Target: Toxin, from Syntrophomonadaceae. MADGEVRPRSEVISYLQDIHAKLMLDKINNLIIWPRADRKNERCMEELGLRHNDVADILQSLDEKHYHETVPDFDFPGERLWVFLYQYYEHVLYIKIKLRARVICVSFHGNEYED
Starting antibody, heavy chain then light chain, each numbered sequentially: VH: EVQLVQSGAEVKKPGASVKVSCKASGYTFTGGDMYWVRQAPGQGLEWIGEIDPKHGYTNFNEKFKSRATLTVDTSTSTAYLELSSLRSEDTAVYYCARGGKLRYWGQGTLVTVSS VL: DIQMTQSPSSLSASVGDRVTITCKASQNVYQALAWFQQKPGKAPKGLIYSADDLQSGVPSRFSGSGSGTDFTLTISSLQPEDFATYYCQQYQSIEGTFGQGTKVEIK

This is the structural model for those sequences.
């Protein structure tokens, strides 16, 4: 079990630029909201009244100040997931993404919930 | 003007491999993903996979994952699909497609697999 | 993994008729759904993306609706050039799957 690590600011900025470029091409086609078995992403979206496009807009709003850490992807060895904390009204959203041809949003839920 | 020009028709025997090319022009080749779709005679459309030319990431339909290879040559702005261990059911028109919302399609490449 | 089922498999209609084609996803795809038109011997042409957004240059008689699992393509007044096979495609999963197609024949 590997702990998360913090990547250099310039690397985070470059990574976010690639994410934003994908979403600028096509918010819907280039964003997969991962269908977790526990349904946390879907439930969070339902509770906050967010649609797929709204999640894409939130990801477009991320910058390096939201960055928290980078963690290994246990389901895909050798791949990494980038974690951001984003203030949305009274909620702090735990957002975990990777870029793999399309943007894959693995986690999108309140930070108070176990990921 | 965005154009995708594919290689010509191929006739192959079972067990062989085929490599279809897709030359892109009219845009920055590394600025978006290339998608591959096929259509067997009289049948519907089937997604094969995608490649991110900038990063080299690929995603595949699980059906093809063990037999398909997607590559790019950025110096010639050309994408390639290679399908190995061909069977008669691989007879189809193979398309490359690109752009948000799959707006740009190649003309198709007929691959016929027969003994 | 996400299966797309279109109805009907084929239909015949007259010029001027309202035509409705449906597409059902086996699980929630939000609005990540596209519609394509394909004429014989040609590559598919995109009509609708994001469930209800019309592609540039597509006639306004085409419209899409739905979200989640149930989607509809409507042609408000069928024209002779609308003879084609229509496909839906979901792209919420990595394997962007297509429906089996609906053939529209003009009487």
């Amino acid at each position: 079990m590997a702990d998360g690590e913090v990547r250099p600011r310039s690397e985070v900025i470059s990574y976010l630029q690639d994410i934003h470029a994908k979403l600028m091409l096509d918010k819907i086609n280039n964003l997969i909201i991962w269908p977790r078995a526990d349904r946390k992403n879907e439930r969070c979206m339902e509770e906050l009244g967010l649609r797929h496009n709204d999640v894409a807009d939130i990801l477009q709003s991320l910058d390096e100040k939201h960055y928290h850490e980078t963690v290994p992807d246990f389901d895909f060895p050798g791949e990494r997931l980038w974690v951001f904390l984003y203030q949305y009204y009274e909620h702090v959203l735990y957002i975990k993404i990777k870029l793999r041809a399309r943007v894959i949003c693995v986690s999108f839920h309140g930070n108070e919930y176990e990921d | 003007e965005v154009q995708l020009v594919q290689s010509g028709a191929e006739v192959k025997k079972p067990g062989a491999s085929v490599k279809v090319s897709c030359k892109a022009s009219g845009y920055t080749f590394t600025g978006g993903d290339m998608y591959w779709v096929r259509q067997a005679p009289g049948q519907g459309l089937e997604w094969i996979g995608e490649i991110d030319p900038k990063h080299g990431y690929t995603n595949f339909n699980e059906k093809f994952k063990s037999r398909a290879t997607l590559t790019v040559d950025t110096s010639t702005s050309t994408a390639y699909l290679e399908l190995s261990s061909l069977r008669s059911e691989d007879t189809a028109v193979y398309y490359c497609a690109r752009g948000g919302k799959l707006r740009y399609w190649g003309q198709g490449t007929l691959v016929t697999v027969s003994s | 993994d996400i299966q797309m089922t279109q109805s009907p498999s084929s239909l015949s209609a007259s010029v001027g008729d309202r035509v409705t084609i449906t597409c059902k996803a086996s699980q929630n795809v939000y609005q990540a759904l596209a519609w394509f038109q394909q004429k014989p011997g040609k590559a598919p042409k995109g009509l609708i993306y994001s469930a209800d957004d019309l592609q540039s240059g597509v006639p306004s008689r085409f419209s899409g609706s739905g979200s989640g699992t149930d989607f509809t393509l409507t042609i408000s007044s069928l024209q002779p050039e609308d003879f084609a096979t229509y496909y839906c495609q979901q792209y919420q999963s990595i394997e962007g799957t297509f429906g089996q197609g609906t053939k529209v024949e003009i009487k």
The structures and binding effects described here all come from computation; none has been measured in a laboratory.

## Heavy-chain Asn59→Ala

Heavy-chain Asn59 sits in CDR-H2. What happens when its polar side chain is cut back to alanine's methyl group?

The edited design is predicted to bind far worse, so the starting design remains the best so far. Asn59 hydrogen-bonds to the target's Arg100, through both that residue's side chain and its backbone. The alanine model is too uncertain to read contacts from, but alanine's side chain cannot hydrogen-bond, which probably accounts for much of the loss.

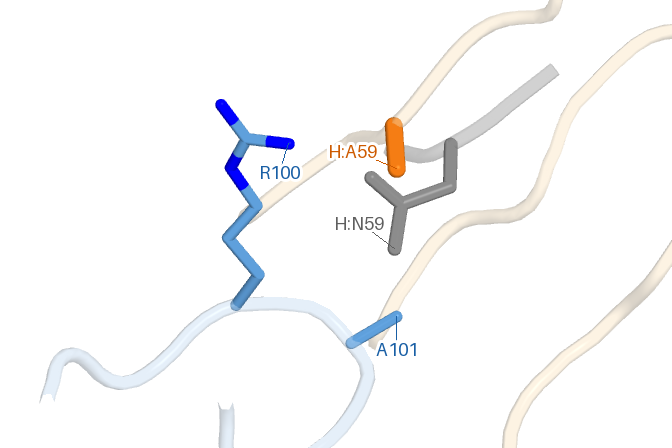
Heavy-chain Asn59→Ala beside the target's Arg100 and Ala101, with the old side chain gray, the new one orange and the target's residues blue. Here and below, any dashes link polar atoms that lie close in one sampled model; only those that persist from model to model count as bonds in the text.

## Heavy-chain Asp33→Ser

In CDR-H1, heavy-chain Asp33 becomes serine: still small and polar, but no longer charged. Does the charge matter?

This design is expected to be a far weaker binder, and the edit is dropped. Asp33 forms a salt bridge with the target's Lys22. Serine cannot replace that charge pairing, a likely reason for the drop, though the variant's own contacts can't be modelled reliably.

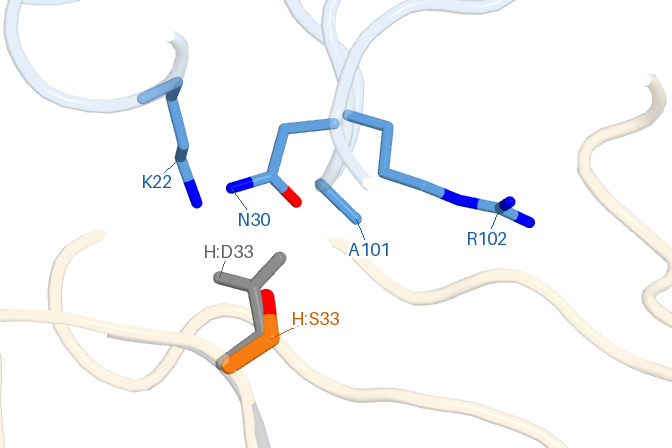
Heavy-chain Asp33→Ser, laid onto the earlier design's pose, near the target's Lys22, Asn30, Ala101 and Arg102.

## Heavy-chain Lys101→Ser

Heavy-chain Lys101 lies in CDR-H3. Can a short, neutral serine stand in for its long, positive side chain?

Predicted binding becomes far worse, and the best design so far is unchanged. Lys101 packs against the target's Asp26 and also hydrogen-bonds to it through its own backbone. No trustworthy pose emerges for serine; losing the long side chain, and a positive charge near an acidic residue, may be what hurts.

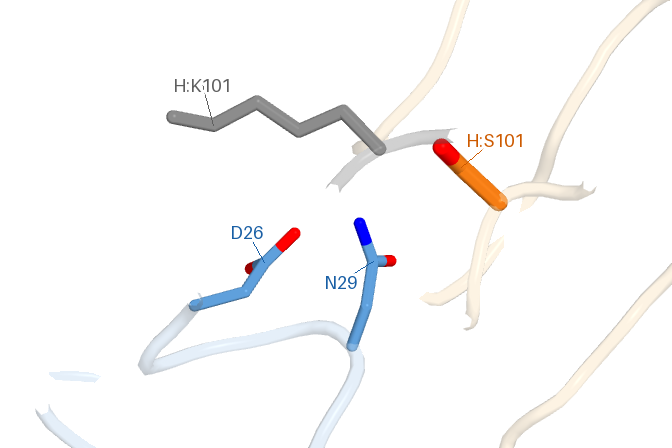
Heavy-chain Lys101→Ser beside the target's Asp26 and Asn29.

## Light-chain Ser50→Leu

Light-chain Ser50, in CDR-L2, is small and polar. What does a bulkier, greasy leucine do there?

It is predicted to make binding far worse, so serine stays. Ser50 makes only a slight contact with the target's Ile28, so there is little to lose at this position. The leucine model gives no dependable contacts; its extra size may simply fit poorly.

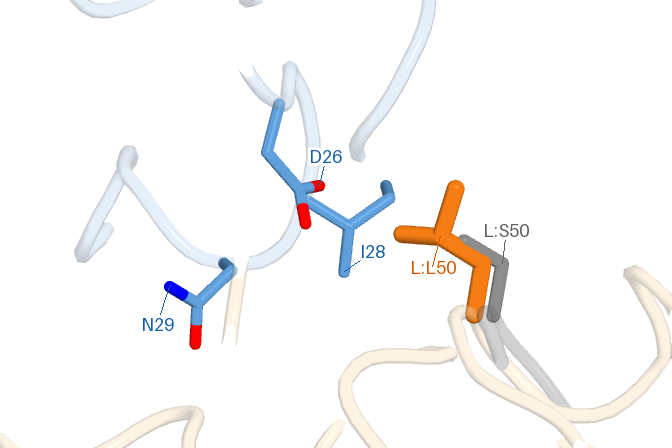
Light-chain Ser50→Leu, laid onto the earlier design's pose, near the target's Asp26, Ile28 and Asn29.

## Light-chain Tyr91→Arg

In CDR-L3, light-chain Tyr91 gives way to arginine, trading an aromatic ring for a long, charged chain. Which suits the site better?

The arginine design is predicted to bind better and becomes the best so far. Tyr91 packs on the target's Ile28 and Asn29, while its backbone hydrogen-bonds to Arg102. Arg91 keeps the Asn29 and backbone contacts but loses Ile28 and brings its positive charge close to Arg102's. Nearby, light-chain Gln92 now packs on Ile32 and Ile94 on Trp34, while heavy-chain Tyr35 loses its hydrogen bond to Asn29. The new neighboring contacts may outweigh the like charges, but this is uncertain.

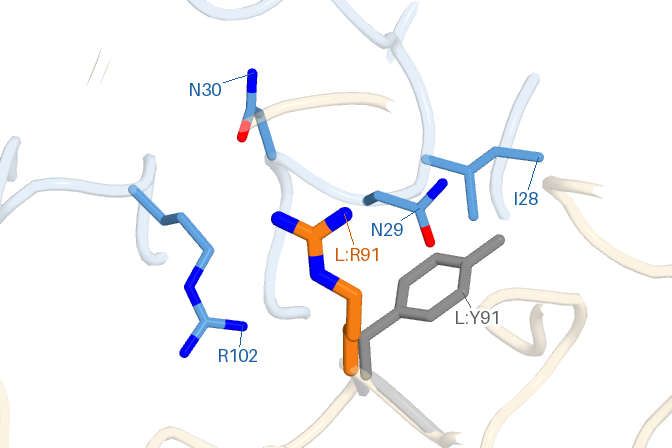
Light-chain Tyr91→Arg near the target's Ile28, Asn29, Asn30 and Arg102.

## Light-chain Gly96→Thr

Light-chain Gly96, also in CDR-L3, has no side chain. Does giving it threonine's small, branched one change anything?

Yes: the design is expected to be a stronger binder, and Thr96 is carried forward with Arg91. Gly96 has no steady contact with the target, and Thr96 only grazes Arg102. Elsewhere, heavy-chain Tyr35 gains a hydrogen bond to Arg102 and light-chain Ser50 one to Asn29. The benefit may therefore be largely indirect, perhaps through a less flexible loop.

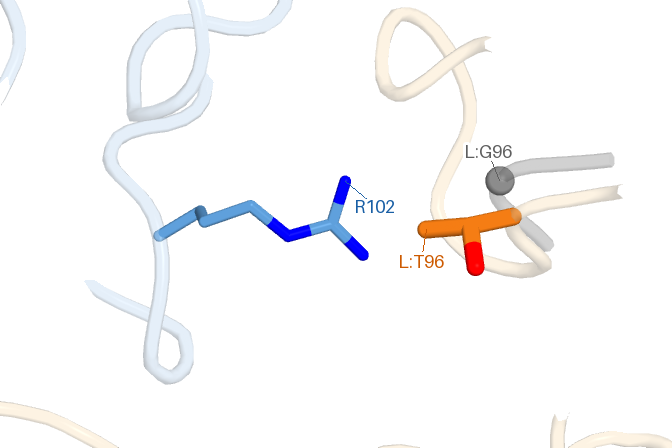
Light-chain Gly96→Thr beside the target's Arg102.

## Heavy-chain Glu50→Asp

Heavy-chain Glu50 in CDR-H2 becomes aspartate, with the same charge on a shorter side chain. Is charge alone enough?

Apparently not: predicted binding is far worse, and Glu50 is kept. The salt bridge with the target's Arg102 survives, but packing on Ala101 disappears. Heavy-chain Tyr57 also stops packing on Ala101, and light-chain Asn28 loses its hydrogen bond to Glu42. Aspartate's shorter reach is a plausible cause.

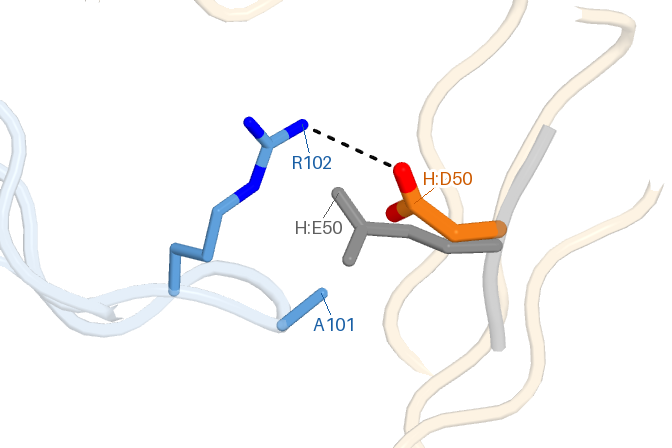
Heavy-chain Glu50→Asp near the target's Ala101 and Arg102.

## Light-chain Ala32→Ser

Light-chain Ala32 is in CDR-L1. Does adding a hydroxyl group, by changing it to serine, pay off?

The prediction barely moves, so the best design so far stands. Ala32 lightly touches the target's Ile28, Asn29 and His52; Ser32 hydrogen-bonds to Asn29. In exchange, light-chain Asn28 loses its bond to Glu42 and Ser50 its bond to Asn29. The gain and losses may roughly cancel.

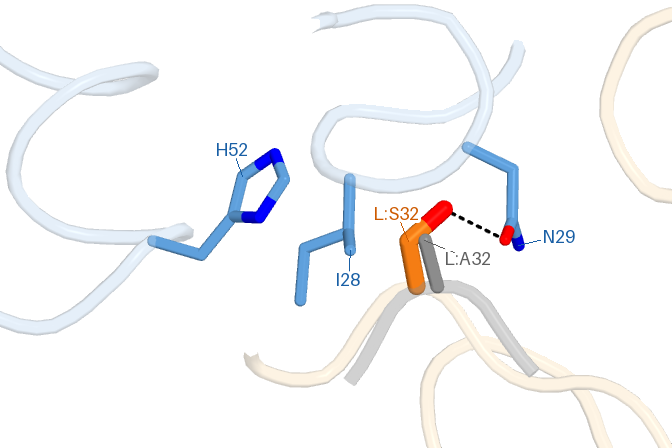
Light-chain Ala32→Ser near the target's Ile28, Asn29 and His52.

## Light-chain Ser93→Lys

In CDR-L3, small, neutral light-chain Ser93 is replaced by long, positive lysine. How does the site receive it?

Badly, by prediction: the design is expected to be a far weaker binder and is set aside. Ser93's backbone hydrogen-bonds to the target's Arg102. Lys93 loses that bond and makes only faint contact with Ile32 and Arg102, while light-chain Arg91 again crowds Arg102 with like charge. Another positive charge in this neighborhood is probably unwelcome.

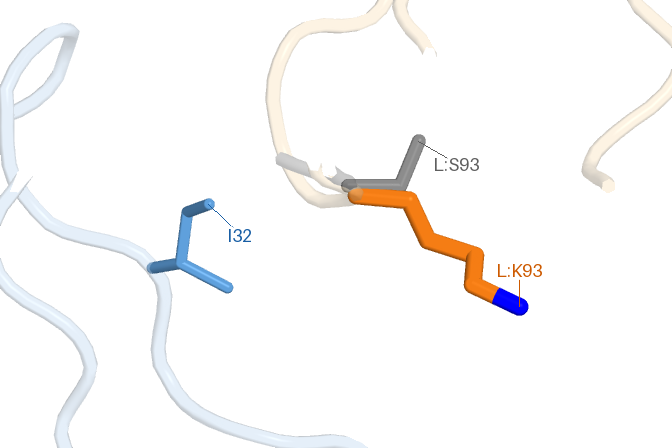
Light-chain Ser93→Lys beside the target's Ile32.

## Light-chain Leu33→Tyr

Light-chain Leu33, in CDR-L1, becomes tyrosine, which is larger, aromatic and able to hydrogen-bond. Does it find a use for those features?

Predicted binding is essentially unchanged, and leucine remains. Leu33 barely reaches the target's Asn29, and Tyr33 holds no steady contact at all. Light-chain Tyr49 gains a backbone hydrogen bond to Asn29 as Ser50 loses its own to the same residue. A position so remote from the target plausibly has little direct influence.

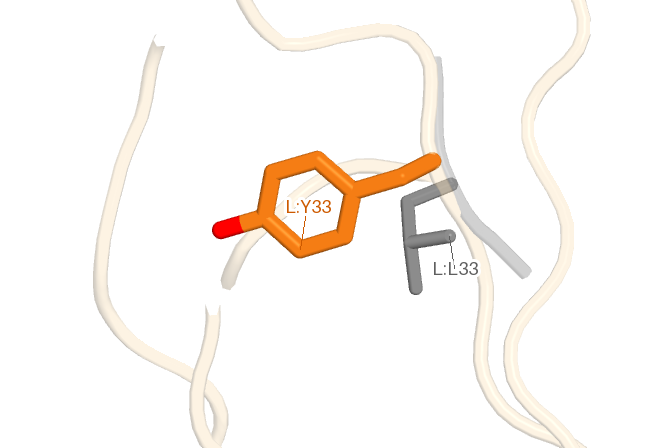
Light-chain Leu33→Tyr, with no target residue close enough to be drawn.

## Heavy-chain Tyr35→Trp

Heavy-chain Tyr35 sits in CDR-H1. Can tryptophan, a larger aromatic, take its place?

It can, at no clear gain or cost in predicted binding; the edit is not carried forward. Tyr35 hydrogen-bonds to the target's Arg102, whereas Trp35 packs against it. One kind of contact seems to compensate for the other.

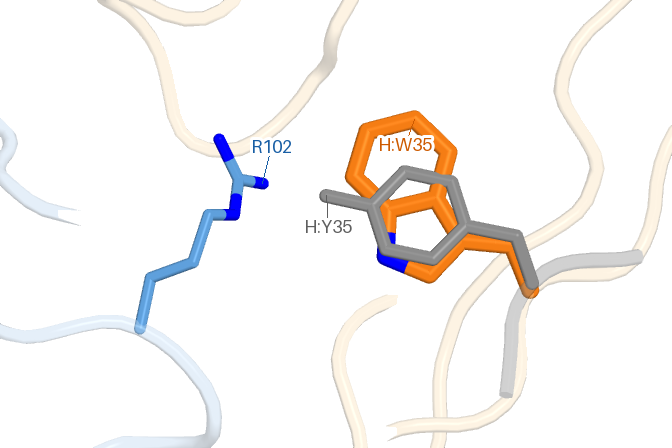
Heavy-chain Tyr35→Trp beside the target's Arg102.

## Heavy-chain Asp52→Met

Heavy-chain Asp52, in CDR-H2, is exchanged for methionine: charge out, greasy length in. Is that a fair trade?

The model says no, with binding predicted to be far worse; Asp52 stays. It forms a salt bridge with the target's Lys22 and packs on Ala101. Met52 keeps Ala101 and adds Leu99, but has no charge to offer Lys22. Heavy-chain Asp33 also stops packing on Ala101, and light-chain Ser50 loses its bond to Asn29. The missing salt bridge is the likeliest culprit.

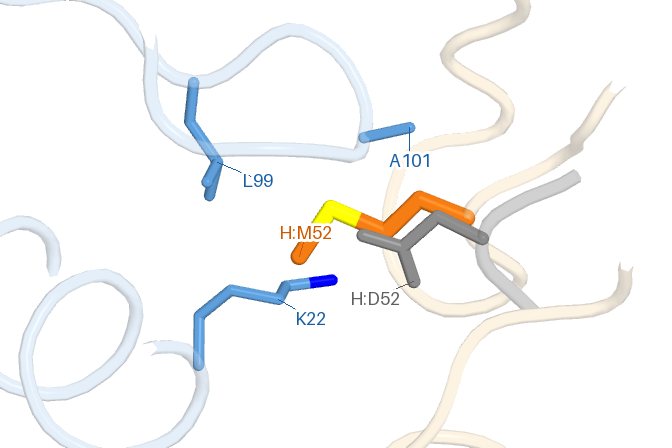
Heavy-chain Asp52→Met near the target's Lys22, Leu99 and Ala101.

## Heavy-chain Tyr57→Lys

Heavy-chain Tyr57 lies in CDR-H2. What if its aromatic ring becomes lysine's flexible, positive chain?

The design is expected to be a weaker binder, and tyrosine is retained. Tyr57 packs across the target's Leu99, Arg100 and Ala101. Lys57 loses Leu99 and merely brushes the other two, so the loss of aromatic surface probably matters.

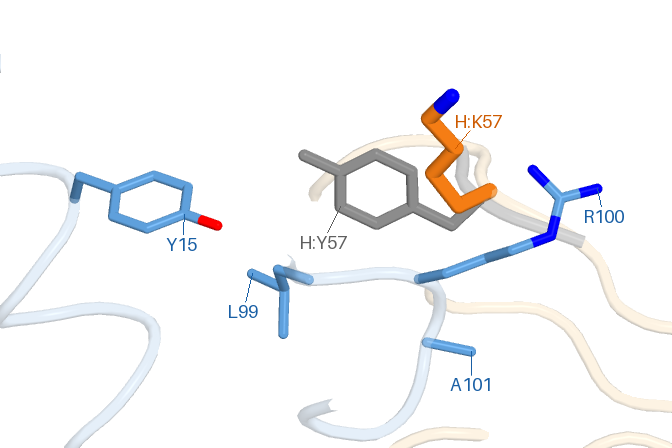
Heavy-chain Tyr57→Lys near the target's Tyr15, Leu99, Arg100 and Ala101.

## Light-chain Tyr30→Phe

In CDR-L1, light-chain Tyr30 becomes phenylalanine, losing only its hydroxyl group. Is that group needed?

Seemingly not, since predicted binding stays about level; the best design so far keeps tyrosine. Tyr30 packs on the target's Ile33, Met45 and His52. Phe30 retains all three and adds Glu42. The aromatic ring appears to do most of the work.

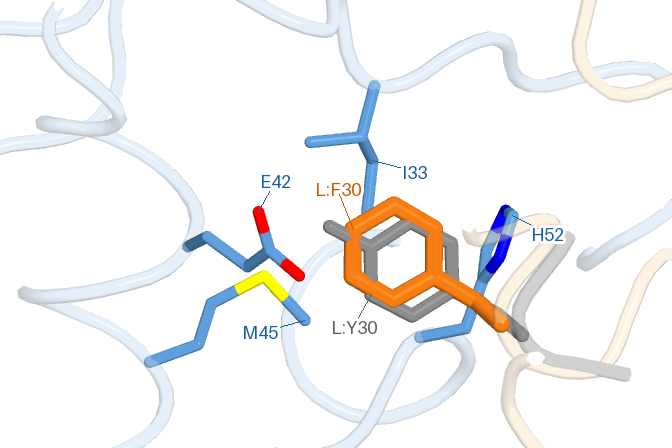
Light-chain Tyr30→Phe near the target's Ile33, Glu42, Met45 and His52.

## Heavy-chain Tyr57→Glu

Back at heavy-chain position 57, the tyrosine is now replaced by glutamate. Does a negative charge fare differently from lysine's positive one?

It fares worse still: binding is predicted to fall far below the best design so far, which is unchanged. Glu57 hydrogen-bonds to the backbone of the target's Ala101 but gives up the packing on Leu99, Arg100 and Ala101. Light-chain Asn28 also loses its bond to Glu42. Since both charged replacements fail, the shared loss of aromatic packing is the simplest explanation.

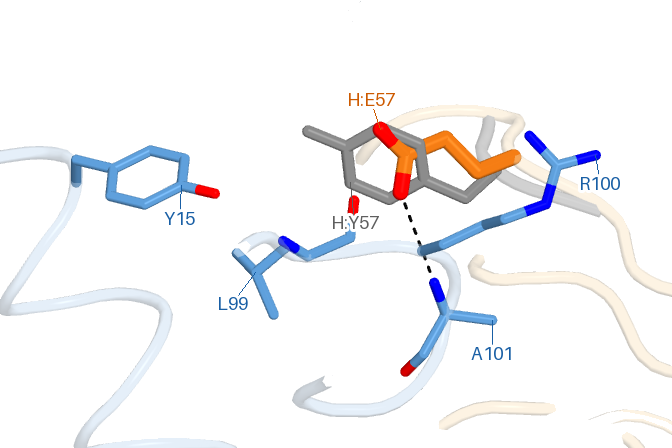
Heavy-chain Tyr57→Glu near the target's Tyr15, Leu99, Arg100 and Ala101.

## Light-chain Ser50→Tyr

Light-chain position 50 in CDR-L2 also returns, this time with serine changed to tyrosine. Can a large side chain with a hydroxyl group work here?

Predicted binding drops far below the best so far, so Ser50 remains. By now Ser50 packs on the target's Ile28 and hydrogen-bonds to Asn29; Tyr50 keeps only the packing. Heavy-chain Tyr35 loses its bond to Arg102, and light-chain Gln31 its packing on Ile28. As with leucine, excess bulk may be the problem.

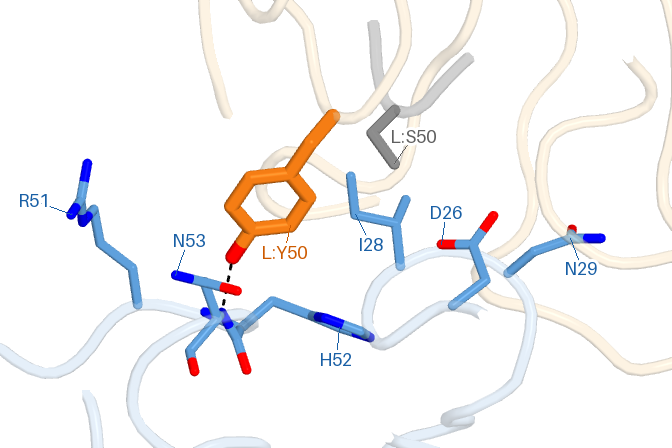
Light-chain Ser50→Tyr near the target's Asp26, Ile28, Asn29, Arg51, His52 and Asn53.

## Light-chain Arg91→Leu

Light-chain position 91 in CDR-L3 now carries arginine. What if that becomes leucine, neutral and greasy?

This design is predicted to bind better, and it becomes the best so far. Leu91 preserves both the packing on the target's Asn29 and the backbone hydrogen bond to Arg102. On the heavy chain, His55 now packs on Leu99, Tyr57 hydrogen-bonds to Leu99's backbone, and Gly100 makes a backbone bond to Asn29; light-chain Ser50 loses its bond to Asn29. Removing a positive charge near Arg102 may help, but charge cannot be the whole story, because neutral Tyr91 ranked below arginine.

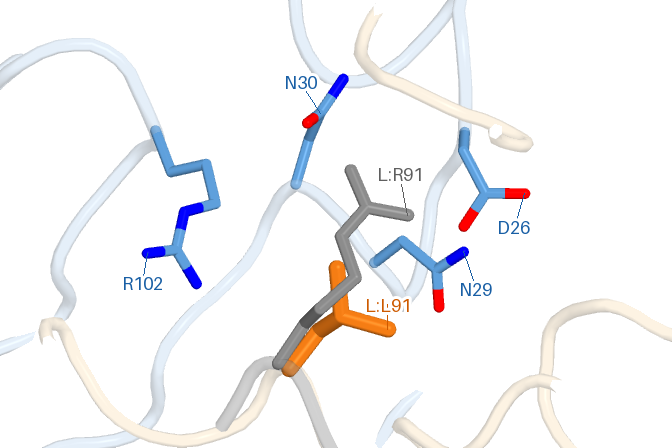
Light-chain Arg91→Leu near the target's Asp26, Asn29, Asn30 and Arg102.

## Heavy-chain Asp33→Thr

Heavy-chain Asp33 in CDR-H1 is tested once more, now as threonine, similar in size but uncharged. Can shape make up for charge?

The design is expected to be a far weaker binder, and Asp33 is kept. Thr33 still packs on the target's Ala101 but loses the salt bridge with Lys22. Heavy-chain Tyr35, His55 and Tyr57 also lose contacts, with Arg102, Leu99 and Leu99's backbone respectively. Serine failed here too, which fits a need for negative charge.

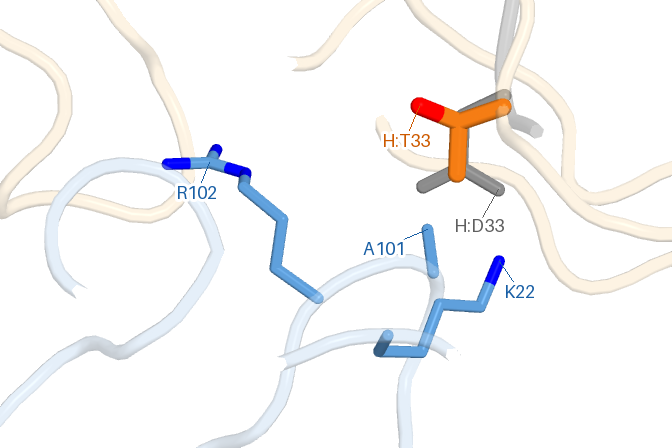
Heavy-chain Asp33→Thr near the target's Lys22, Ala101 and Arg102.

## What the predictions favor

The best design overall carries two changes from the start, light-chain Tyr91→Leu and Gly96→Thr, and is predicted to bind far better than the starting antibody: VH: EVQLVQSGAEVKKPGASVKVSCKASGYTFTGGDMYWVRQAPGQGLEWIGEIDPKHGYTNFNEKFKSRATLTVDTSTSTAYLELSSLRSEDTAVYYCARGGKLRYWGQGTLVTVSS VL: DIQMTQSPSSLSASVGDRVTITCKASQNVYQALAWFQQKPGKAPKGLIYSADDLQSGVPSRFSGSGSGTDFTLTISSLQPEDFATYYCQQLQSIETTFGQGTKVEIK

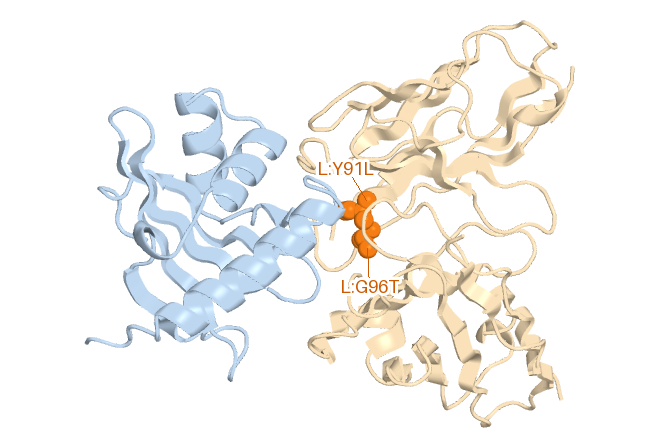
The whole final complex, with the target pale blue, the binder pale orange and the side chains that differ from the start shown as orange spheres.

The predictions favor a heavy chain that meets the target's charges with opposite ones. Asp33 and Asp52 both face Lys22, and no uncharged replacement tried at either holds up. Glu50 faces Arg102, where length seems to count as well as charge. Position 57 wants an aromatic side chain against Leu99, Arg100 and Ala101, not a charged one. Asn59, bonded to Arg100, and Lys101, beside Asp26, also look important, though each rests on a single replacement.

On the light chain, position 50 favors a small, polar side chain over a bulky one. Position 91 does best with leucine, though the reason remains unsettled, and threonine at 96 helps with little direct contact. Position 93 should stay small and neutral, avoiding extra positive charge near Arg102. Light-chain position 30 accepts either tyrosine or phenylalanine, and heavy-chain position 35 either tyrosine or tryptophan, while the edits tried at light-chain 32 and 33 change little. Effort is better spent on protecting the charge pairs and aromatic packing, then refining the loop around light-chain 91 to 96.